# Nanobody changes against an HNH endonuclease motif protein

The target was an HNH endonuclease signature motif containing protein from Alphaproteobacteria, possibly one domain of it.

Target sequence: MAKLTYAQVSEVLKLAPETGRLFWRKRPTHLCKDEHQAKVWNSLYAGKEALYSINSAGYRTGCIFRSQQLAHRVVWLLHSGEWPTHNIDHINGIRTDNRIANLRAVTKAENLRNRALSSKNTSGVMGVHWSAKDERWIAAIIHDGRYIHLGSFVAFDDAVAARKGGEREYGFHPNHGRPA

Starting nanobody, numbered sequentially: QVQLQESGGGLVQAGGSLTLSCAVSGLTSSIYNMGWFRQAPGKEREFVAAIVTKTGMTYYTDSVKGRFTISRDNAKNTVFLQMNSLKPEDTAVYYCAAETRLRSLNVRTAYNFDYWGQGTQVTVSS

Predicted structure:
């Protein structure tokens, strides 16, 4: 079957938005083998916290209908009604703090830019690299998944200035890589 | 482009009630969140209430919990703020706001709302 839907998840989980914590609802019999299994499950789990384990990367996690889920993604789903289409960033850097005030989407542009800069940056300055072909410094930024050429420069400092201007214009947010 | 128009403000005695309405027009994009903010003279604009359009989840500032109710009529693209047990401290210009770009789940900050109404005055006399 396809990915779990808002309707399926909201039937079995409740979000406490002030804390970002998730709790098992009383489970209806049609989601269990029979009425007896429903009584047993509800006796053990109804009202208890769900998705509270912490994985090796420091995120809260757990299973819903045998499907492994990250708690912050489920918080996004239960709040907004849709699964996130991007990776989710914790604004304060605390990966277990899933309050709605602390979650934002990291755009594809921000992700691509971060990967490109961390693996291929020879200048030591984000978004500025030497082009051997052109014998110039290239300034660029990725915004909404599109590569934006900010300029070609003989002087390194001019390329850095152009990159900083692009960051102001496109609202760049370098949150990746911070310790949990 | 989305346009918002508030109505229902006015003068009311302490303990009284008002219903604010916000009509939404020009709907060419999804609205993820609707909210109410208020600004009293000499103070910064503050969050009052918000509703998530798809899930119906609601949020309130502490000072209005139990007295104010935000709701939405999907058929008419209208959001309401029912204000009961009004106090002089509730006196302010009330603004309707909409968020059409879901970049953050924080509905309590004005920064995340991209469309705003002109505001409606609510005055609560003692």
């Amino acid at each position: 079957m396809a990915k779990l839907t808002y309707a399926q998840v909201s039937e079995v989980l409740k979000l406490a938005p002030e804390t970002g914590r998730l709790f098992w609802r009383k489970r209806p019999t049609h989601l269990c083998k029979d009425e007896h299994q429903a009584k047993v499950w509800n006796s053990l789990y109804a009202g208890k916290e769900a998705l509270y384990s912490i994985n090796s990367a420091g995120y809260r996690t757990g299973c819903i209908f045998r499907s492994q889920q990250l708690a912050h993604r489920v918080v996004w789903l239960l709040h907004s009604g849709e699964w996130p289409t991007h990776n989710i960033d914790h604004i304060n850097g605390i990966r277990t703090d899933n309050r709605i005030a602390n979650l934002r989407a990291v755009t594809k542009a921000e992700n691509l830019r971060n990967r490109a800069l961390s693996s291929k940056n020879t200048s030591g300055v984000m978004g500025v690299h030497w082009s051997a072909k052109d014998e110039r410094w290239i300034a660029a930024i990725i915004h909404d998944g599109r590569y934006i050429h900010l300029g070609s420069f003989v002087a390194f400092d001019d390329a850095v200035a152009a990159r900083k201007g692009g960051e102001r214009e496109y609202g760049f947010h370098p949150n990746h890589g911070r310790p949990a | 482009q989305v346009q918002l128009q508030e109505s229902g403000g006015g003068l009311v005695q302490a303990g009284g009630s008002l219903t604010l309405s916000c009509a939404v027009s020009g709907l060419t994009s999804s609205i993820y969140n609707m909210g109410w903010f208020r600004q009293a003279p000499g103070k910064e604009r503050e969050f009052v209430a918000a509703i998530v359009t798809k899930t119906g989840m609601t949020y309130y500032t502490d000072s209005v919990k139990g007295r104010f109710t935000i709701s939405r009529d999907n058929a008419k693209n209208t959001v309401f703020l029912q204000m009961n047990s009004l106090k002089p401290e509730d006196t302010a210009v009330y603004y309707c706001a909409a968020e059409t770009r879901l970049r953050s789940l924080n509905v309590r900050t004005a920064y995340n709302f991209d469309y705003w109404g002109q505001g409606t005055q609510v005055t609560v006399s003692s």

All structures and binding outcomes here were computed, not measured.

## T58I and Y111A

Together, T58I and Y111A left the binder's predicted hold on the target tighter than in the starting design. Neither Thr58 in CDR2 nor Tyr111 in CDR3 had made steady contact with the target, and neither replacement did. The contacts therefore did not explain the gain, and neither change could be credited alone. This mutant became the parent sequence.

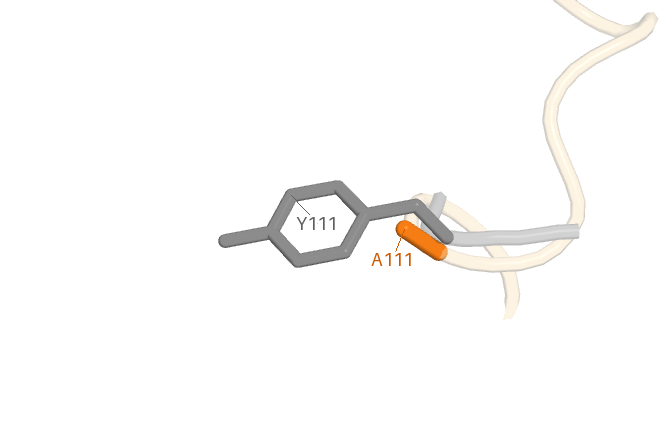
Y111A, with no target residue near enough to draw, in the close-up colours of gray for the old side chain, orange for the new and blue for the target. Here and below, any dashes link polar atoms that lie close in one sampled model; the text goes by what most predictions agree on, which may be fewer bonds.

## Y32D and L105T

Y32D with L105T rendered the binder far less sticky in the prediction. Tyr32 in CDR1 had only grazed target Glu82. Leu105 in CDR3 had nestled against target Val75, Trp76, His79, Ile100 and Leu103, with a backbone hydrogen bond to the last. The mutant could not be placed reliably on the target. Threonine may have been too small and polar for that greasy patch, or aspartate may have repelled Glu82. Both changes were dropped.

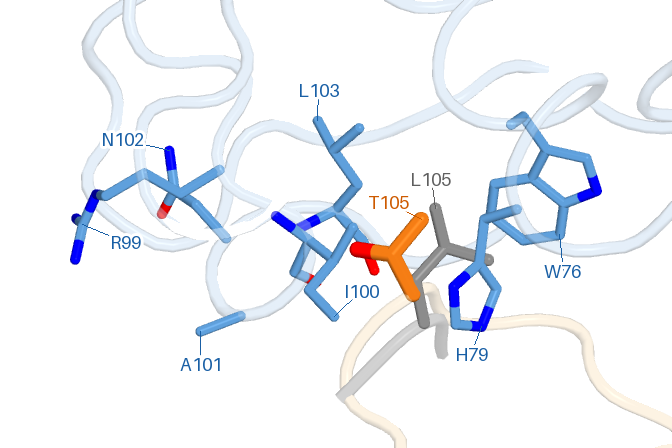
L105T overlaid on the parent pose, near target Trp76, His79, Ile100 and Leu103.

## R103M

The effect of R103M on predicted binding was roughly neutral. Arg103 in CDR3 had formed a backbone-to-backbone hydrogen bond with target Ala105. Methionine kept that bond and added packing against target Ala105 and Thr107, while binder Leu102 reached target Ser80. The extra contacts brought no clear benefit, and the positive charge appeared dispensable. The parent sequence was kept.

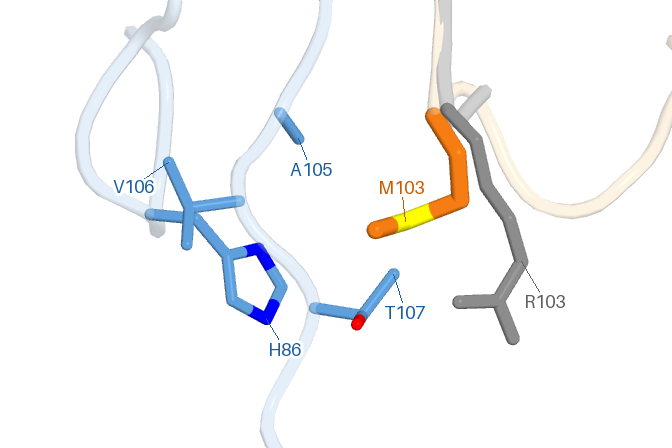
R103M beside target His86, Ala105, Val106 and Thr107.

## V52I and L105I

The modelled interaction between the target and the V52I/L105I mutant suffered badly. In CDR2, Ile52 rested on target His79 as valine had. Ile105 still touched target Trp76, His79, Ile100 and Leu103, but lost Val75 and the backbone bond to Leu103. Isoleucine branches closer to the backbone than leucine and may have fitted poorly, although the added bulk at binder position 52 could also have mattered. Neither change was retained.

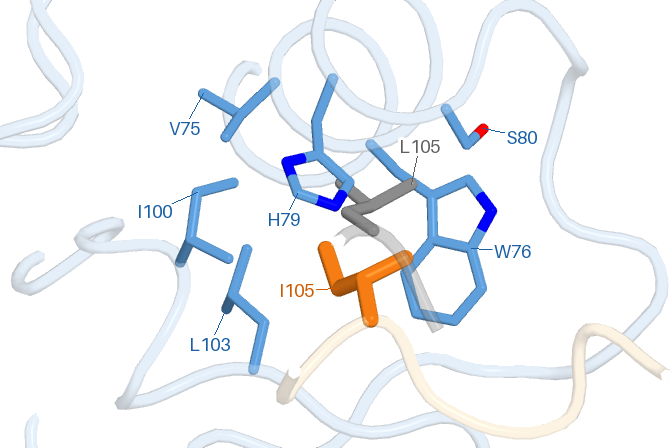
L105I among target Val75, Trp76, His79, Ile100 and Leu103.

## L102I and R103G

The L102I/R103G mutant's predicted grip was much looser than before. In CDR3, Ile102 still lay against target Trp76, and Gly103 preserved the backbone bond to target Ala105, so the contacts offered no explanation. Glycine's flexibility or isoleucine's branching might have unsettled the loop. The parent sequence stood.

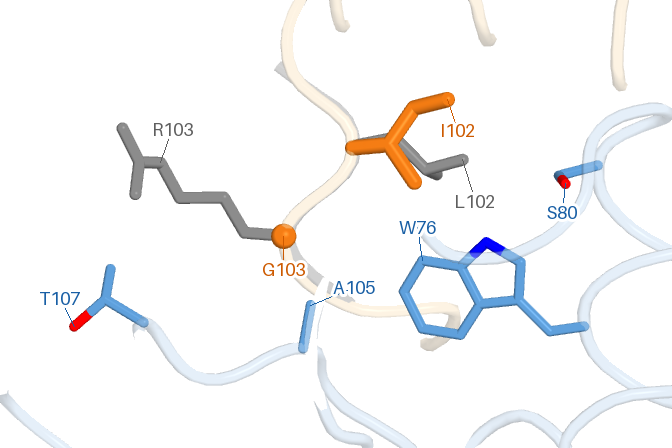
R103G and L102I near target Trp76, Ser80, Ala105 and Thr107.

## N106Y

With N106Y, computed binding worsened sharply. Asn106 in CDR3 had leaned on target Ala101, and tyrosine did the same without finding another partner. The contacts did not account for the loss, though the large ring may have been awkward to accommodate in the loop. Asparagine was kept.

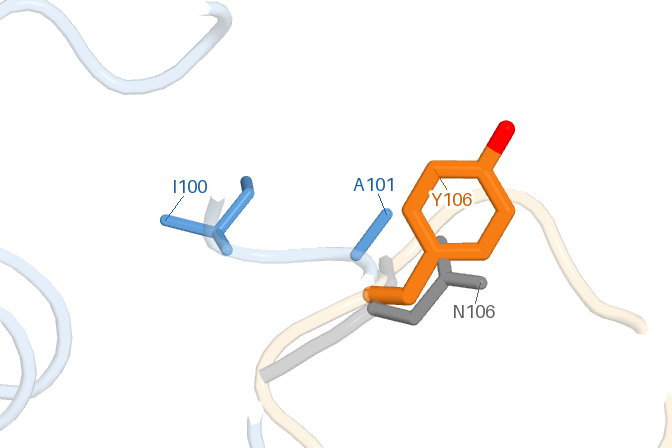
N106Y next to target Ile100 and Ala101.

## L105Q

L105Q loosened the binder's predicted hold relative to the parent sequence. Glutamine still lay against target Trp76, His79 and Ile100 and gained hydrogen bonds to His79, but it lost Val75 and Leu103, including the backbone bond. Elsewhere, binder Lys54 stopped packing on target Glu82, binder Leu102 left target Trp76, and binder Arg103 lost its bond to target Ala105. New polar bonds apparently could not replace leucine's hydrophobic fit, and the change was discarded.

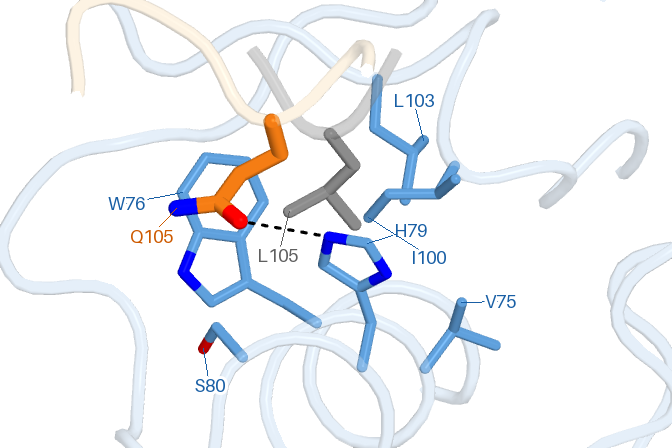
L105Q among target Val75, Trp76, His79, Ile100 and Leu103.

## L105F

L105F made the binder much less sticky in the model. Where leucine had fitted between target Val75, Trp76, His79, Ile100 and Leu103, phenylalanine gave no dependable binding arrangement. Hydrophobicity alone was evidently insufficient, probably because the rigid ring was the wrong size or shape for the pocket. Leucine stayed.

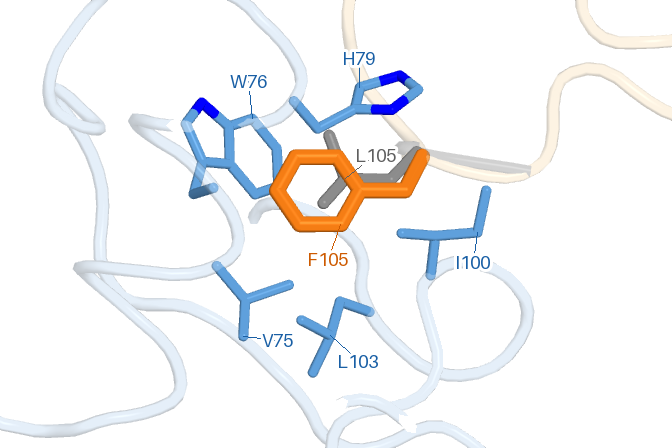
L105F overlaid on the parent pose, among target Val75, Trp76, His79, Ile100 and Leu103.

## M57F

The predicted effect of M57F on binding was positive. In the parent sequence, Met57 in CDR2 had touched only target Pro17, whereas phenylalanine spanned Leu15, Pro17 and His79. A broad, flat ring plausibly covered this largely nonpolar surface better than a slender, flexible chain. The mutant became the parent sequence, carrying M57F along with T58I and Y111A.

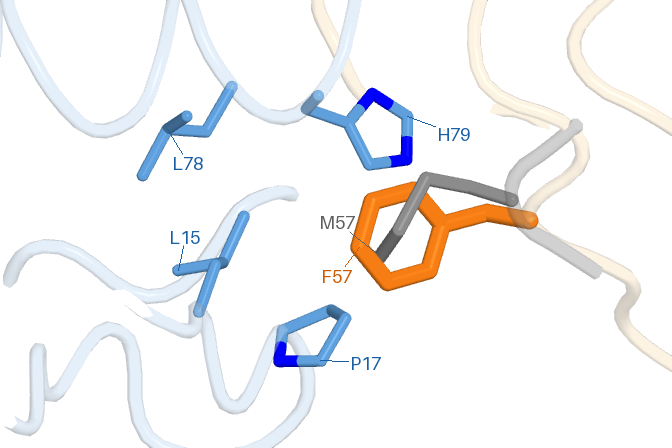
M57F beside target Leu15, Pro17, Leu78 and His79.

## L102I and L105G

The computed interaction suffered heavily in the L102I/L105G mutant, which had no credible placement on the target. Binder Leu102 had covered target Trp76, and binder Leu105 had contacted target Val75, Trp76, Ile100 and Leu103. Glycine offered no side chain to fill that pocket, a likely cause, although L102I had also appeared in an earlier poor mutant. Neither change was carried forward.

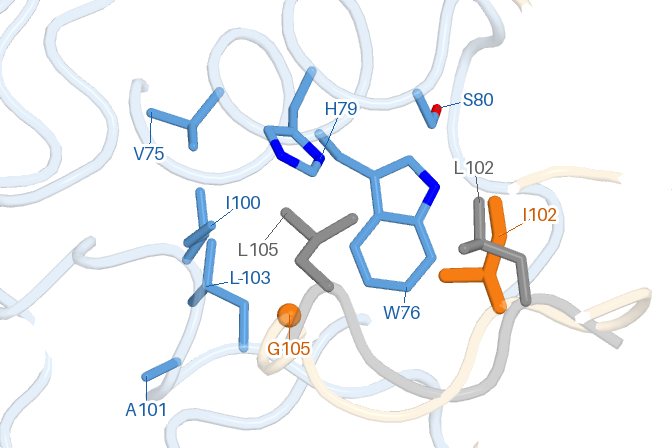
L105G and L102I overlaid on the parent pose, near target Val75, Trp76, Ile100 and Leu103.

## L102G

The L102G mutant's modelled grip was looser than the parent's. Leucine had packed against target Trp76, while glycine merely brushed Trp76 and Ala105. Binder Ser104 also lost contact with target Arg104. A new salt bridge from binder Arg103 to target Glu110, and a contact from binder Lys54 to target Gly81, did not compensate. Nonpolar cover for the tryptophan seemed to matter, and leucine was retained.

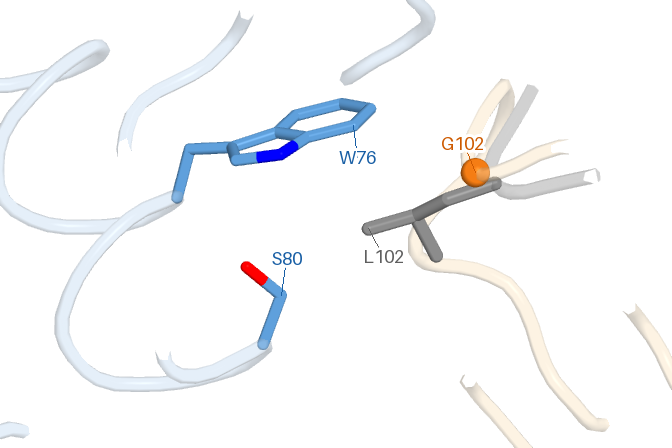
L102G near target Trp76 and Ser80.

## L102P and S104G

With L102P and S104G together, predicted binding held about level. Proline maintained the packing on target Trp76. In CDR3, Ser104 had rested on target Arg104, whereas glycine only skimmed target Trp76, Leu103, Arg104 and Ala105. Binder Tyr32 moved its hydrogen bond from target Glu82 to His79 and touched Ser80, and binder Lys54 stopped packing on Glu82. Proline's nonpolar ring may have stood in for leucine, but with no clear gain the parent sequence was kept.

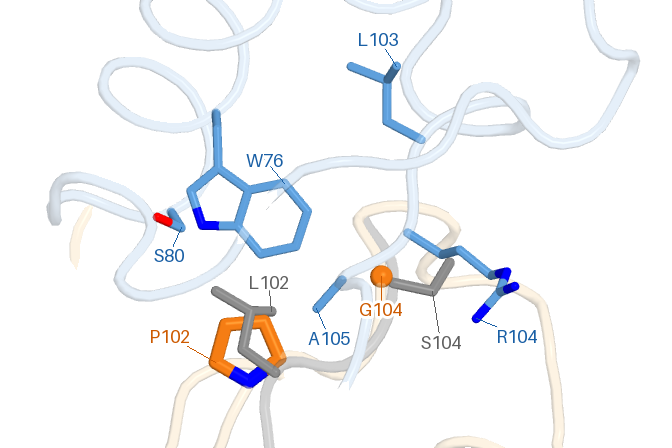
S104G and L102P near target Trp76, Leu103, Arg104 and Ala105.

## V52N and F57T

V52N with F57T left the predicted hold far looser. Binder Val52 had sat against target His79, and binder Phe57 against target Leu15, Pro17 and His79. The mutant could not be positioned with any certainty. Two polar replacements probably stripped away CDR2's hydrophobic cover, though their separate shares were unknown. Both were dropped.

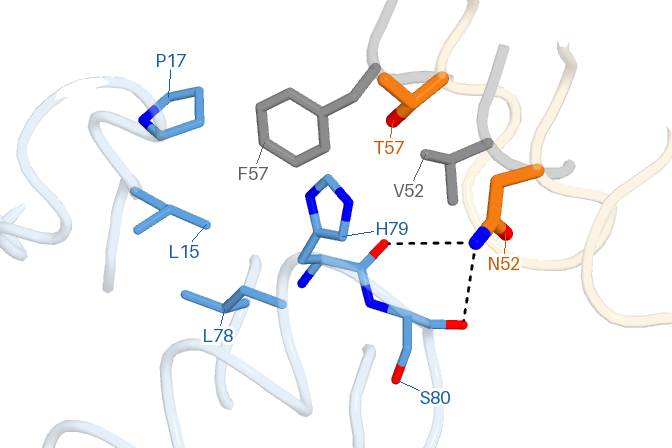
V52N and F57T near target Leu15, Pro17, Leu78 and His79.

## L102Y

L102Y rendered the binder less sticky in the prediction. Leucine had simply rested on target Trp76. Tyrosine packed against and hydrogen-bonded to target Trp76 and Ser80, and also bonded to the backbone of target Glu82 and Trp83. However, binder Tyr32 lost its bond to target Glu82, and binder Ser104 left target Arg104. The larger side chain may have won its own contacts by displacing others. It was not adopted.

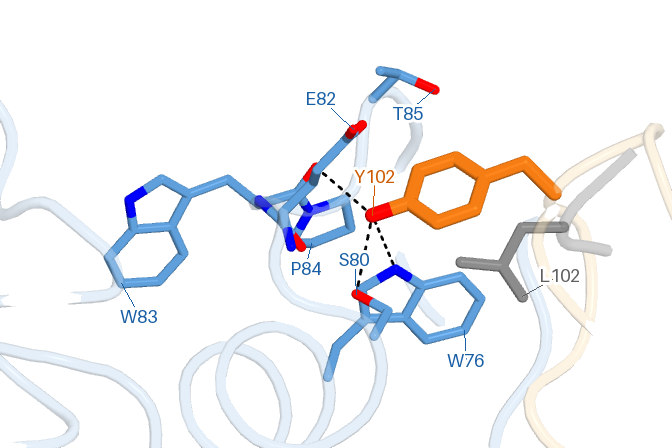
L102Y near target Trp76, Ser80, Glu82 and Trp83.

## Y59I and R103Q

The computed effect of Y59I with R103Q was strongly negative. Tyr59 in CDR2 had packed against target Pro17, His79 and Ile100 and hydrogen-bonded to His79, whereas isoleucine made only glancing contact with His79. Gln103 kept the backbone bond to target Ala105, and binder Val52 and Leu102 gained contact with target Ser80. Losing the tyrosine ring and hydroxyl was the likelier cause, though it was not tested alone. The parent sequence remained.

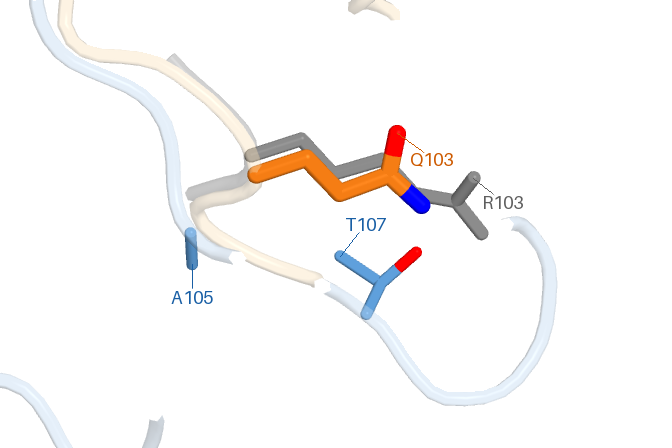
R103Q beside target Ala105 and Thr107.

## R103W and L105E

The predicted interaction between the target and the R103W/L105E mutant suffered greatly. Binder Trp103 kept the backbone bond to target Ala105 and added packing there. Binder Glu105 kept its backbone bond to target Leu103, touched Trp76, His79 and Ile100, and hydrogen-bonded to His79, but no longer packed on Val75 or Leu103. Burying a charge in a hydrophobic pocket was probably costly, although the tryptophan may have contributed. Neither change was kept.

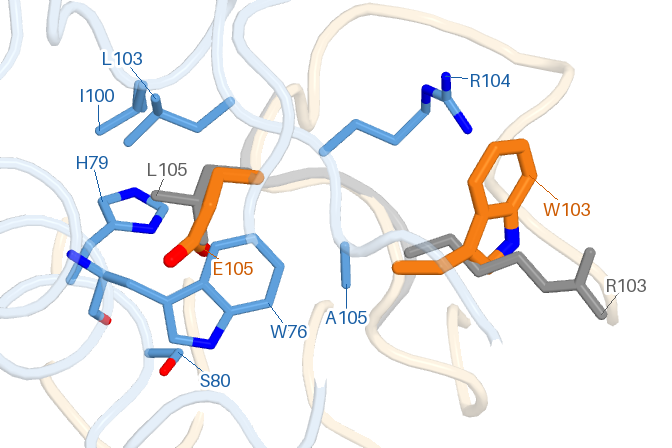
L105E and R103W near target Trp76, His79, Ile100, Leu103 and Ala105.

## The final design

The best design carried M57F, T58I and Y111A. It was predicted to bind far better than the starting nanobody, with a confidently modelled interface.

Final sequence: QVQLQESGGGLVQAGGSLTLSCAVSGLTSSIYNMGWFRQAPGKEREFVAAIVTKTGFIYYTDSVKGRFTISRDNAKNTVFLQMNSLKPEDTAVYYCAAETRLRSLNVRTAANFDYWGQGTQVTVSS

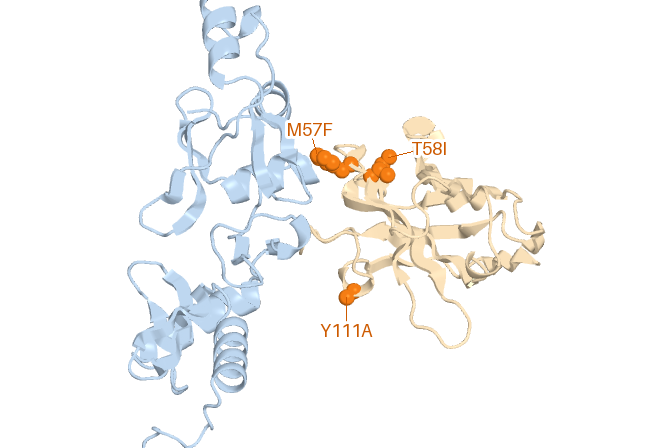
The whole final complex, with the target pale blue, the binder pale orange and the side chains changed from the start as orange spheres.

## What the target wanted

The predictions favored leucine at binder position 105, filling the pocket of target Val75, Trp76, Ile100 and Leu103 and pairing with the Leu103 backbone. Every mutant that replaced it fared worse, including the single changes to glutamine and phenylalanine. Nearby, binder position 102 suited a moderate nonpolar side chain over target Trp76, either leucine or, alongside S104G, proline. Binder position 103 bonded to target Ala105 through its backbone and tolerated methionine, while position 106 preferred asparagine to tyrosine.

In CDR2, the models favored phenylalanine at position 57 across target Leu15, Pro17 and His79, with Val52 and Tyr59 also gathered around His79, although those two were only changed in pairs. Binder Thr55, bonded to the backbone of target His79, and Lys54, salt-bridged to target Glu82, were never varied. Binder Tyr32 added a hydrogen bond to Glu82. Ile58 and Ala111 helped as a pair without steady target contact.

The predictions argued against polar or aromatic residues at binder position 105, glycine or tyrosine at 102, and polar replacement of both 52 and 57. Extra hydrogen bonds were no advantage where they came at the expense of existing contacts.